Student: The target is the putative pre-16S rRNA nuclease of a Candidatus Saccharibacteria bacterium.

Target sequence: MSSKISLEGDVLGLDLGKSRTGVARIHTVARIAEALLDINMAKDDLVKAVEIIVHELQACAVVAGLPRGLDGQETEQTRWAEKQVALLQEHLSVPVFAIDEAGTTKQAELQATEHESRDGVAAGILLEDFLREVERGRIANVSI

Starting binder: SNLERVIALLGLLNPKTAAIVLKNMEDDAKRKIAKGKTLDEILRVLVPALIVAVEIQEKRERAAQ

Predicted complex (target, then binder):
Amino acid sequence: MSSKISLEGDVLGLDLGKSRTGVARIHTVARIAEALLDINMAKDDLVKAVEIIVHELQACAVVAGLPRGLDGQETEQTRWAEKQVALLQEHLSVPVFAIDEAGTTKQAELQATEHESRDGVAAGILLEDFLREVERGRIANVSI
Amino acid sequence: SNLERVIALLGLLNPKTAAIVLKNMEDDAKRKIAKGKTLDEILRVLVPALIVAVEIQEKRERAAQ
């Protein structure tokens, strides 16, 4: 039987977008989410940019949200995001988790967030949701 | 005040957890101050985070019994 992955430390969150990718961090014990600078997808390679941030933070994992259309439908944006997750999983030395944004309260919280680093704020909400799901035992083979 | 709430919530954490939380609060505050955020803005975000940290500690302590 394989052991569970135990997450202690910084986790990096990504709100994947074709023009800009929102970035946030959260410490699994401190639970303070912080928006970081967005990745400019036109100027930077996603995998390279994420590798640098993971190294700088000594992050123990990466979490990316899979966007869905209305009614939770898989869209072209969803399929694109899945490809980005696969590339990250292939190249990063830490686990990369994808979480489905459909069926959560995340959308309502995003609507309450006024402008400014909105993509980074969304990434932070993804992280908070991910950690909550881990604590509820809903992410296979992961614990905090 | 939010400062009083932060202090009270920190007092509920065991010493190892409190040390980790304080380090992260310091790092977060330094970055936000550098961006021009006020103390009140910083503390307002910290209160919910600390409530979550306390709740998780309590849940884990109950599960260990």

Tutor: Every structure and effect here is computed, by comparing predicted interfaces, and none is measured.

Student: Does p.Arg31Pro/p.Ala49Glu/p.Lys59Tyr cost us anything in binding to the target?

Tutor: Yes, binding is predicted to weaken. In the starting design, binder Arg31 forms a salt bridge with target Glu34, binder Ala49 rests against target Ile32, and binder Lys59 grazes target Glu135. The variant has no reliable placement. Proline removes the bridging charge and may disrupt helix 2, while glutamate puts a charge against a hydrophobic side chain. Either could be responsible.

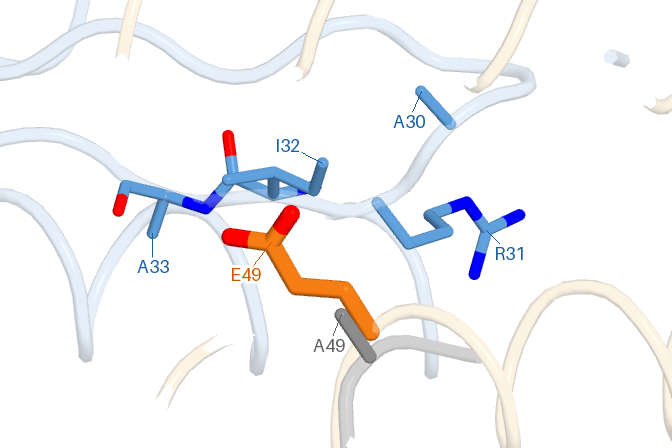
p.Ala49Glu overlaid on the earlier pose near target Arg31 and Ile32, with the old side chain gray, the new one orange and target residues blue. The close-ups each come from a single predicted structure, whose polar contacts are dashed; a bond that most other predictions lack is treated as absent in the text.

Student: True or false: p.Asp28Phe/p.Arg31Glu/p.Lys35Val/p.Ala49Leu strengthens binding.

Tutor: False; predicted binding gets weaker, again without a dependable pose. Glutamate at binder position 31 would face target Glu34, turning attraction into repulsion. Binder Asp28 and Ala49 both lie against target Ile32, where larger side chains might fill space or collide. We keep the starting design.

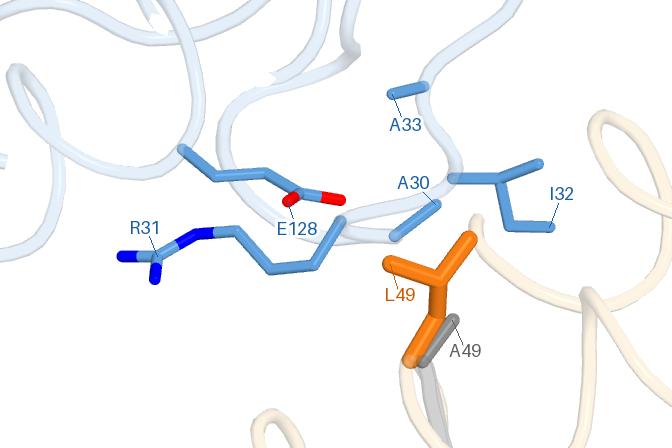
p.Ala49Leu overlaid on the earlier pose near target Ala30, Arg31 and Ile32.

Student: Does p.Asn24Pro/p.Asp28Phe/p.Pro48Lys/p.Val52Thr do anything to binding at all?

Tutor: Yes, it greatly strengthens predicted binding, and this becomes the best design so far. Binder Phe28 keeps the contact with target Ile32 without aspartate's negative charge near target Glu34, which plausibly helps. Binder Pro24 still meets target His27, though the asparagine's hydrogen bond to target Arg25 is gone. Binder Thr52 lies against target Arg31, as valine did, and position 48 makes no steady contact before or after.

The binder also shifts, losing its Lys37 salt bridge to target Glu116 and its Leu46 packing on target Ile32. No single substitution can take the credit.

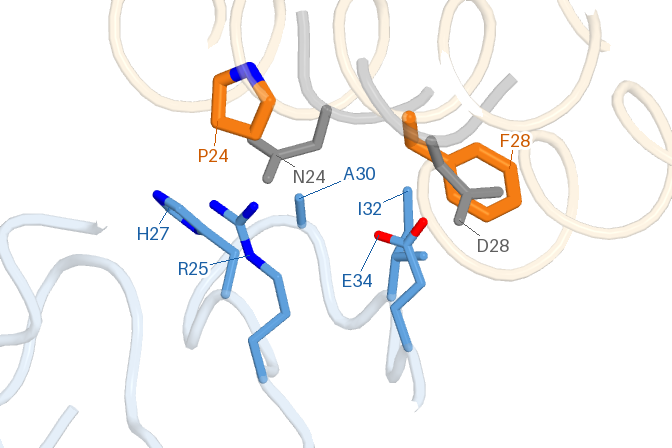
p.Asn24Pro/p.Asp28Phe with target Arg25, His27, Ile32 and Glu34.

Student: On that new background, does p.Val21Gln/p.Arg31Ala/p.Lys59Glu help or hurt?

Tutor: It hurts badly in the prediction, leaving the binder's position uncertain. Binder Val21 sits against target Val29 and Ala30, a nonpolar patch that probably suits glutamine less well. Alanine at binder position 31 also gives up the salt bridge to target Glu34.

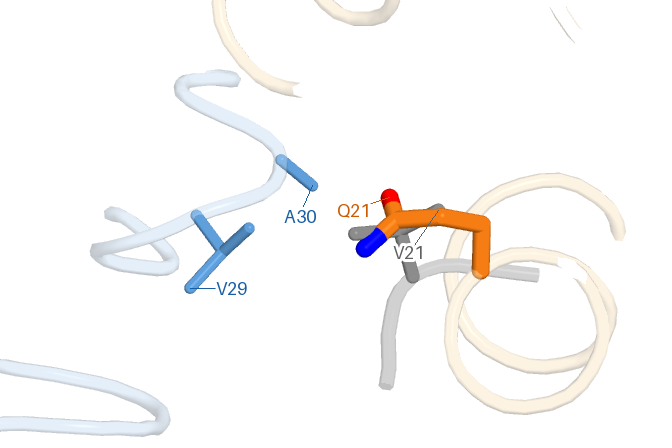
p.Val21Gln overlaid on the earlier pose beside target Val29 and Ala30.

Student: Does p.Ile20Glu/p.Arg31Trp/p.Leu46Arg/p.Arg60Ile favour binding or disfavour it?

Tutor: The prediction strongly disfavours it and offers no trustworthy pose. Binder Arg31 and Arg60 pair with target Glu34 and Glu8 respectively, and neither replacement carries a charge. Binder Ile20 touches target Val29 and Glu8, so glutamate there could add repulsion.

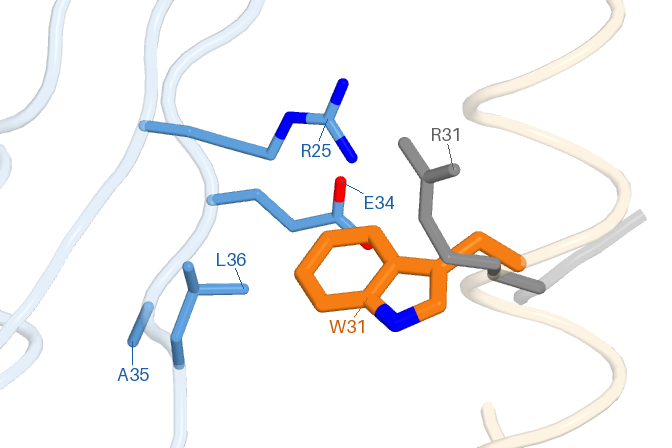
p.Arg31Trp overlaid on the earlier pose near target Arg25 and Glu34.

Student: Does p.Ile20Leu/p.Phe28Leu/p.Lys35Tyr cost us anything?

Tutor: Yes, a great deal of predicted binding, and the pose becomes unreliable. Binder Ile20 lies against target Glu8 and Val29, and binder Phe28 against target Ile32, while binder Lys35 has no steady partner. Both leucines stay hydrophobic, so shape may matter, but the contacts don't settle it.

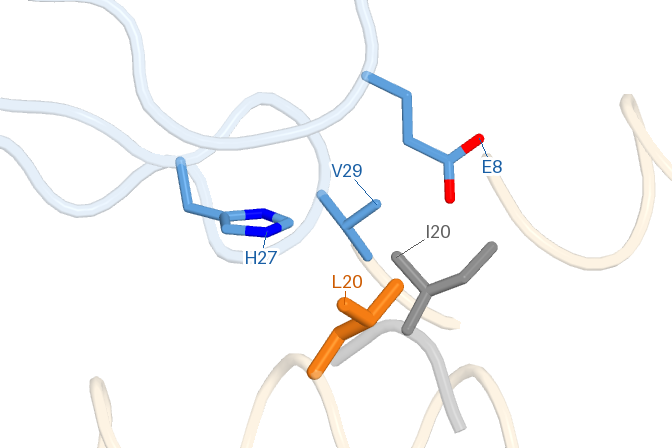
p.Ile20Leu with target Glu8, His27 and Val29.

Student: True or false: p.Phe28Leu/p.Lys32Val/p.Lys59Arg strengthens binding.

Tutor: False; modelled binding is much weaker, with no settled pose. Valine cannot keep the salt bridge from binder Lys32 to target Glu34. Leucine at binder position 28 also features in a second large loss, hinting that the aromatic ring suits target Ile32 better, though it never changes alone.

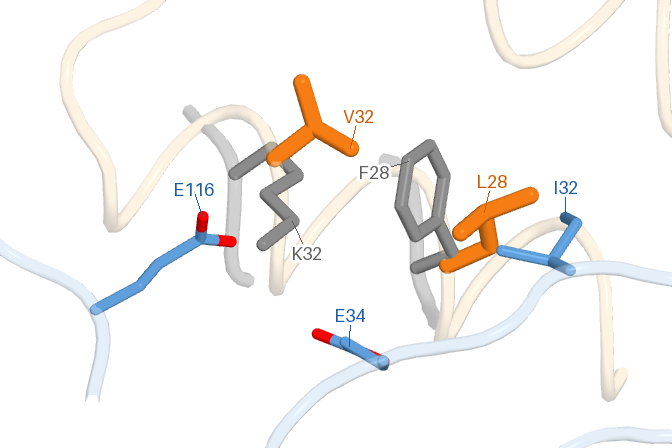
p.Phe28Leu/p.Lys32Val overlaid on the earlier pose near target Ile32 and Glu34.

Student: Does p.Arg31Glu/p.Lys35Arg/p.Ala49Ile do anything to binding?

Tutor: Yes, it sharply weakens predicted binding, and no convincing pose emerges. Binder position 31 again turns negative beside target Glu34. At binder position 49, glutamate, leucine and now isoleucine all appear in weaker variants, so room against target Ile32 may be tight. However, each of those variants also loses binder Arg31.

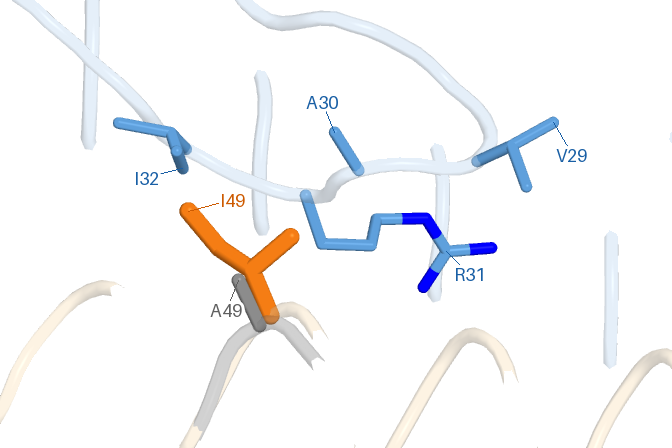
p.Ala49Ile overlaid on the earlier pose near target Ala30, Arg31 and Ile32.

Student: Does p.Arg31Lys/p.Val45Ile/p.Ala53Ser/p.Ile56Lys help or hurt?

Tutor: It is predicted to hurt a lot, with no reliable placement. Binder Ile56 packs against target Val29 and binder Ala53 skims it, so lysine and serine make that patch more polar. Isoleucine adds bulk where binder Val45 meets target Ile32. Lysine keeps the charge at binder position 31, but this round cannot show whether it can stand in for arginine.

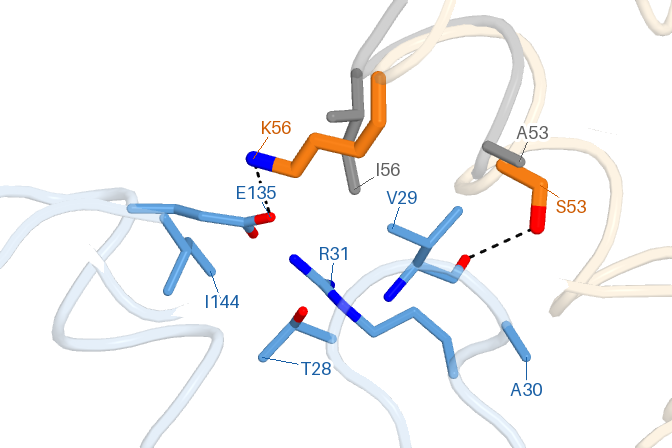
p.Ile56Lys/p.Ala53Ser with target Val29, Ala30, Arg31 and Glu135.

Student: Does p.Pro24Asn/p.Asp40Glu/p.Thr52Val favour binding or disfavour it?

Tutor: It heavily disfavours predicted binding, and the pose is in doubt. Two starting residues return, replacing binder Pro24 against target His27 and binder Thr52 against target Arg31. Since binder Asp40 makes no steady contact, I infer that Pro24, Thr52 or both contribute to the earlier gain.

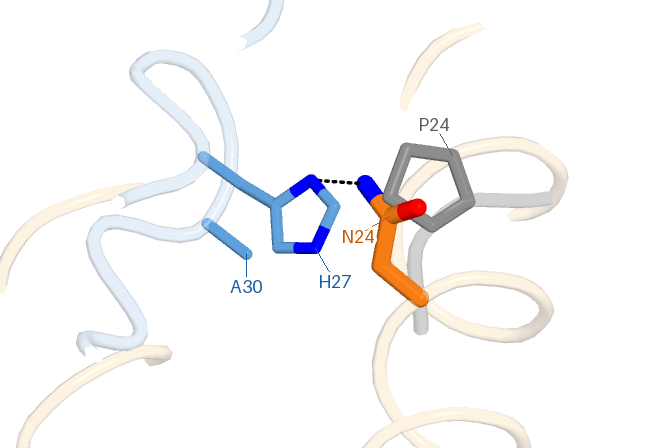
p.Pro24Asn with target His27 and Ala30.

Student: Does p.Met25Leu/p.Arg31His/p.Ile56Arg/p.Lys59Tyr cost us anything?

Tutor: Yes, much of the predicted binding goes, along with any dependable pose. Mostly neutral histidine is a poor replacement for binder Arg31's bridge to target Glu34. Binder position 56 again brings a charge to target Val29, and leucine reshapes binder Met25's contact with target Ala30. Any of these could contribute.

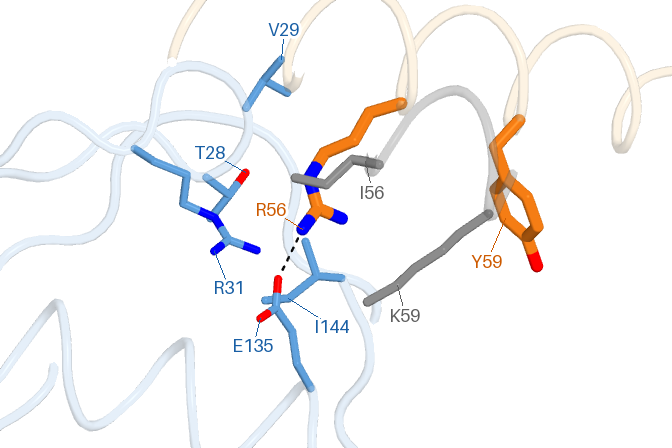
p.Ile56Arg/p.Lys59Tyr with target Val29, Arg31 and Glu135.

Student: True or false: p.Lys32Gln/p.Ala53Val/p.Lys59Glu strengthens binding.

Tutor: True, predicted binding improves greatly, making this the best design so far. Binder Gln32 hydrogen-bonds to target Glu34 in place of lysine's salt bridge. Where alanine only skimmed target Val29, binder Val53 packs against target Ala30 and Arg31, probably filling space better. Binder Glu59 loses lysine's faint contact with target Glu135.

The pose shifts too. Binder Pro24 gains target Ala30, binder Met25 reaches target Ile32, and binder Lys35 forms a salt bridge with target Glu34. The gain belongs to the set as a whole.

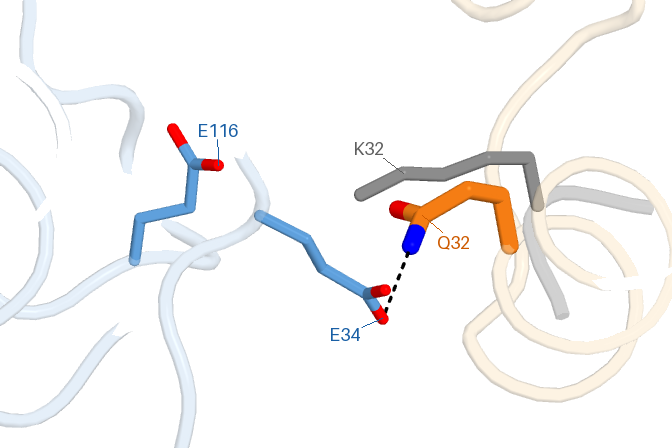
p.Lys32Gln with target Glu34 and Glu116.

Student: Building on that design, does p.Phe28Met/p.Leu46Ala/p.Arg60Gln do anything to binding?

Tutor: Yes, it weakens it in the prediction. Binder Met28 keeps phenylalanine's contacts with target Ile32 and Glu34. But binder Ala46 no longer reaches target Ile32, and binder Gln60 loses arginine's salt bridge, which in this pose goes to target Glu135. The bridge from binder Lys35 to target Glu34 also disappears. These losses seem likelier causes than the methionine.

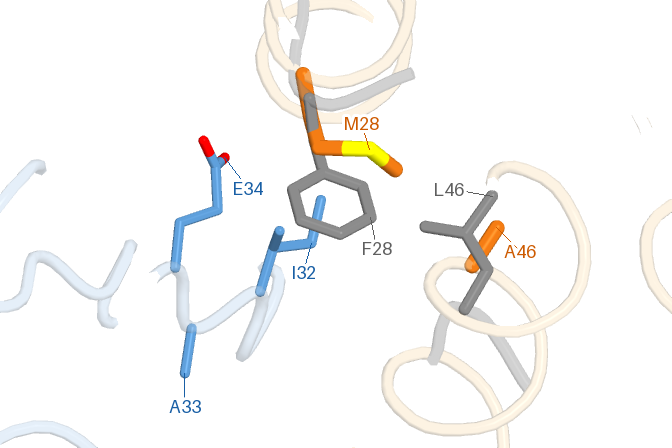
p.Phe28Met/p.Leu46Ala with target Ile32, Ala33 and Glu34.

Student: Does p.Pro24Asn/p.Phe28Asp/p.Lys48Pro/p.Val53Ala help or hurt?

Tutor: It hurts predicted binding severely. All four positions revert to their starting residues, and the binder shifts. Its Asn24 gains a hydrogen bond to the backbone of target Ala30, but its Asp28 moves from target Ile32 and Glu34 to Val29. Binder Pro48 lacks the salt bridge that lysine now makes with target Glu128, and binder Ala53 makes only glancing contact.

Binder Val21, Met25 and Gln32 also lose contacts with target Val29, Ile32 and Glu34 respectively. The new hydrogen bond apparently cannot make up for all that.

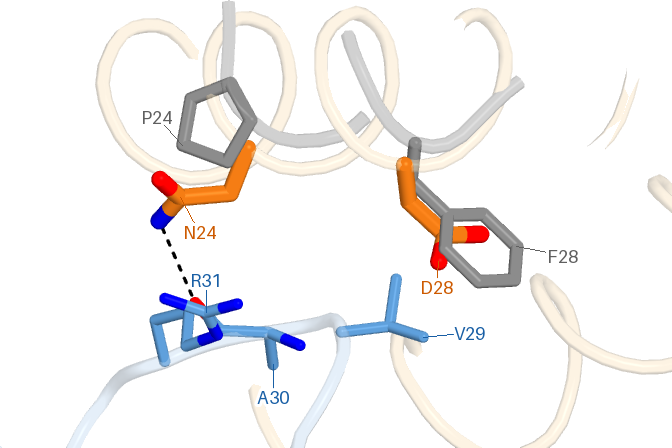
p.Pro24Asn/p.Phe28Asp near target Val29, Ala30 and Arg31, with the old binder overlaid on the new pose.

Student: Does p.Ile20Asp/p.Lys37Gln/p.Glu59Arg favour binding or disfavour it?

Tutor: It disfavours modelled binding, and the binder sits differently. Its Arg59 gains a salt bridge to target Glu34, though close to the like charge of target Arg25. Binder Asp20 gives up isoleucine's packing on target Val29 and only brushes Ala30, while binder Gln37 loses faint contacts around target His115. A new salt bridge need not mean a better interface.

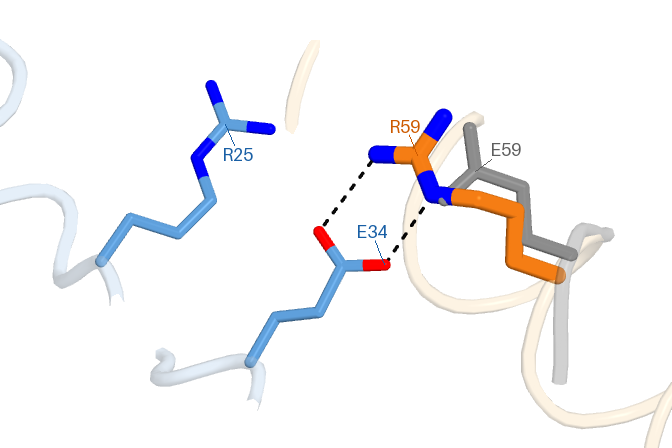
p.Glu59Arg near target Arg25 and Glu34, with the old binder overlaid on the new pose.

Student: Does p.Val21Ala/p.Pro24Gly/p.Lys37Glu cost us anything?

Tutor: Yes, the predicted loss is large, and the pose shifts. Binder Val21 and Pro24 cover the target's His27, Val29 and Ala30 between them, whereas alanine and glycine hardly reach the target. Binder Glu37 loses lysine's light contacts, including one with target Glu116. Stripping two neighbouring packing groups probably loosens the hold on this loop.

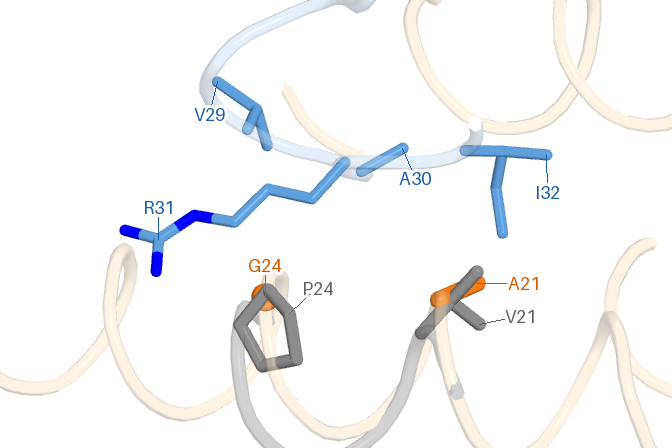
p.Pro24Gly/p.Val21Ala near target Val29, Ala30 and Ile32, with the old binder overlaid on the new pose.

Student: True or false: p.Ile20Lys/p.Val21Ala/p.Lys35Phe strengthens binding.

Tutor: False; predicted binding is essentially unchanged, so the substitutions are not kept. Binder Lys20 still packs on target Val29 and adds a salt bridge to target Glu8. Binder Ala21 keeps target Ala30 but loses Val29, binder Phe35 drops the bridge to target Glu34, and binder Arg60 comes near the like charge of target Arg31. Gains and losses may cancel. Alanine at binder position 21 is tolerable here, which casts more suspicion on the previous round's other substitutions, especially the glycine.

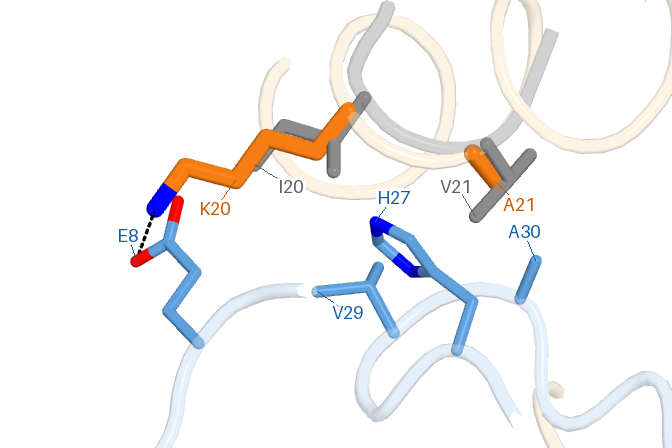
p.Ile20Lys/p.Val21Ala with target Glu8, His27, Val29 and Ala30.

Student: Which design is best overall?

Tutor: The one from round twelve, carrying p.Asn24Pro/p.Asp28Phe/p.Lys32Gln/p.Pro48Lys/p.Val52Thr/p.Ala53Val/p.Lys59Glu. It is predicted to bind far better than the start, with a confidently modelled interface.

Final binder: SNLERVIALLGLLNPKTAAIVLKPMEDFAKRQIAKGKTLDEILRVLVKALITVVEIQEERERAAQ

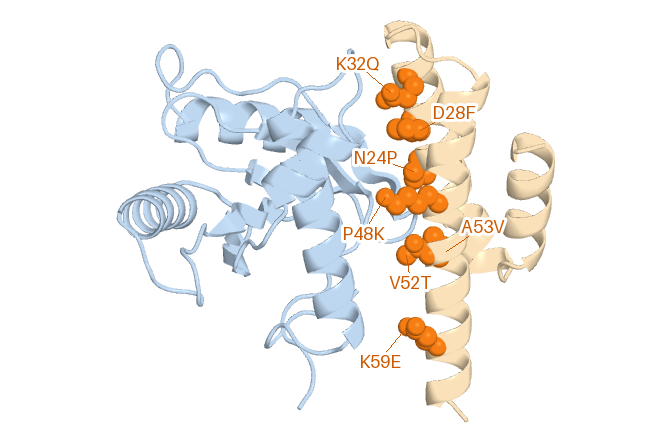
The final complex, with the target pale blue, the binder pale orange and side chains that differ from the start as orange spheres.

Student: What does this target want from a binder?

Tutor: The predictions favour close packing along the target's stretch from His27 to Ile32. On binder helix 2, Val21 and Pro24 cover the loop around target Val29 and Ala30, helped by Ile20, where lysine also seems acceptable. Binder Met25, Phe28, Leu46 and Ala49 give target Ile32 hydrophobic surroundings, while Thr52, Val53 and Ile56 on helix 3 lie against target Arg31.

Around that core, they favour positive or hydrogen-bonding partners for the target's glutamates: binder Arg31, Gln32 and Lys35 for Glu34, binder Lys48 for Glu128, and binder Arg60 for Glu135. Every variant replacing binder Arg31 fares worse, despite its closeness to target Arg25.

They argue against acidic residues at binder positions 20, 28 and 31, extra bulk at 49, a positive charge at 56, and giving up Pro24. Because substitutions always come in groups, each of these preferences remains an inference.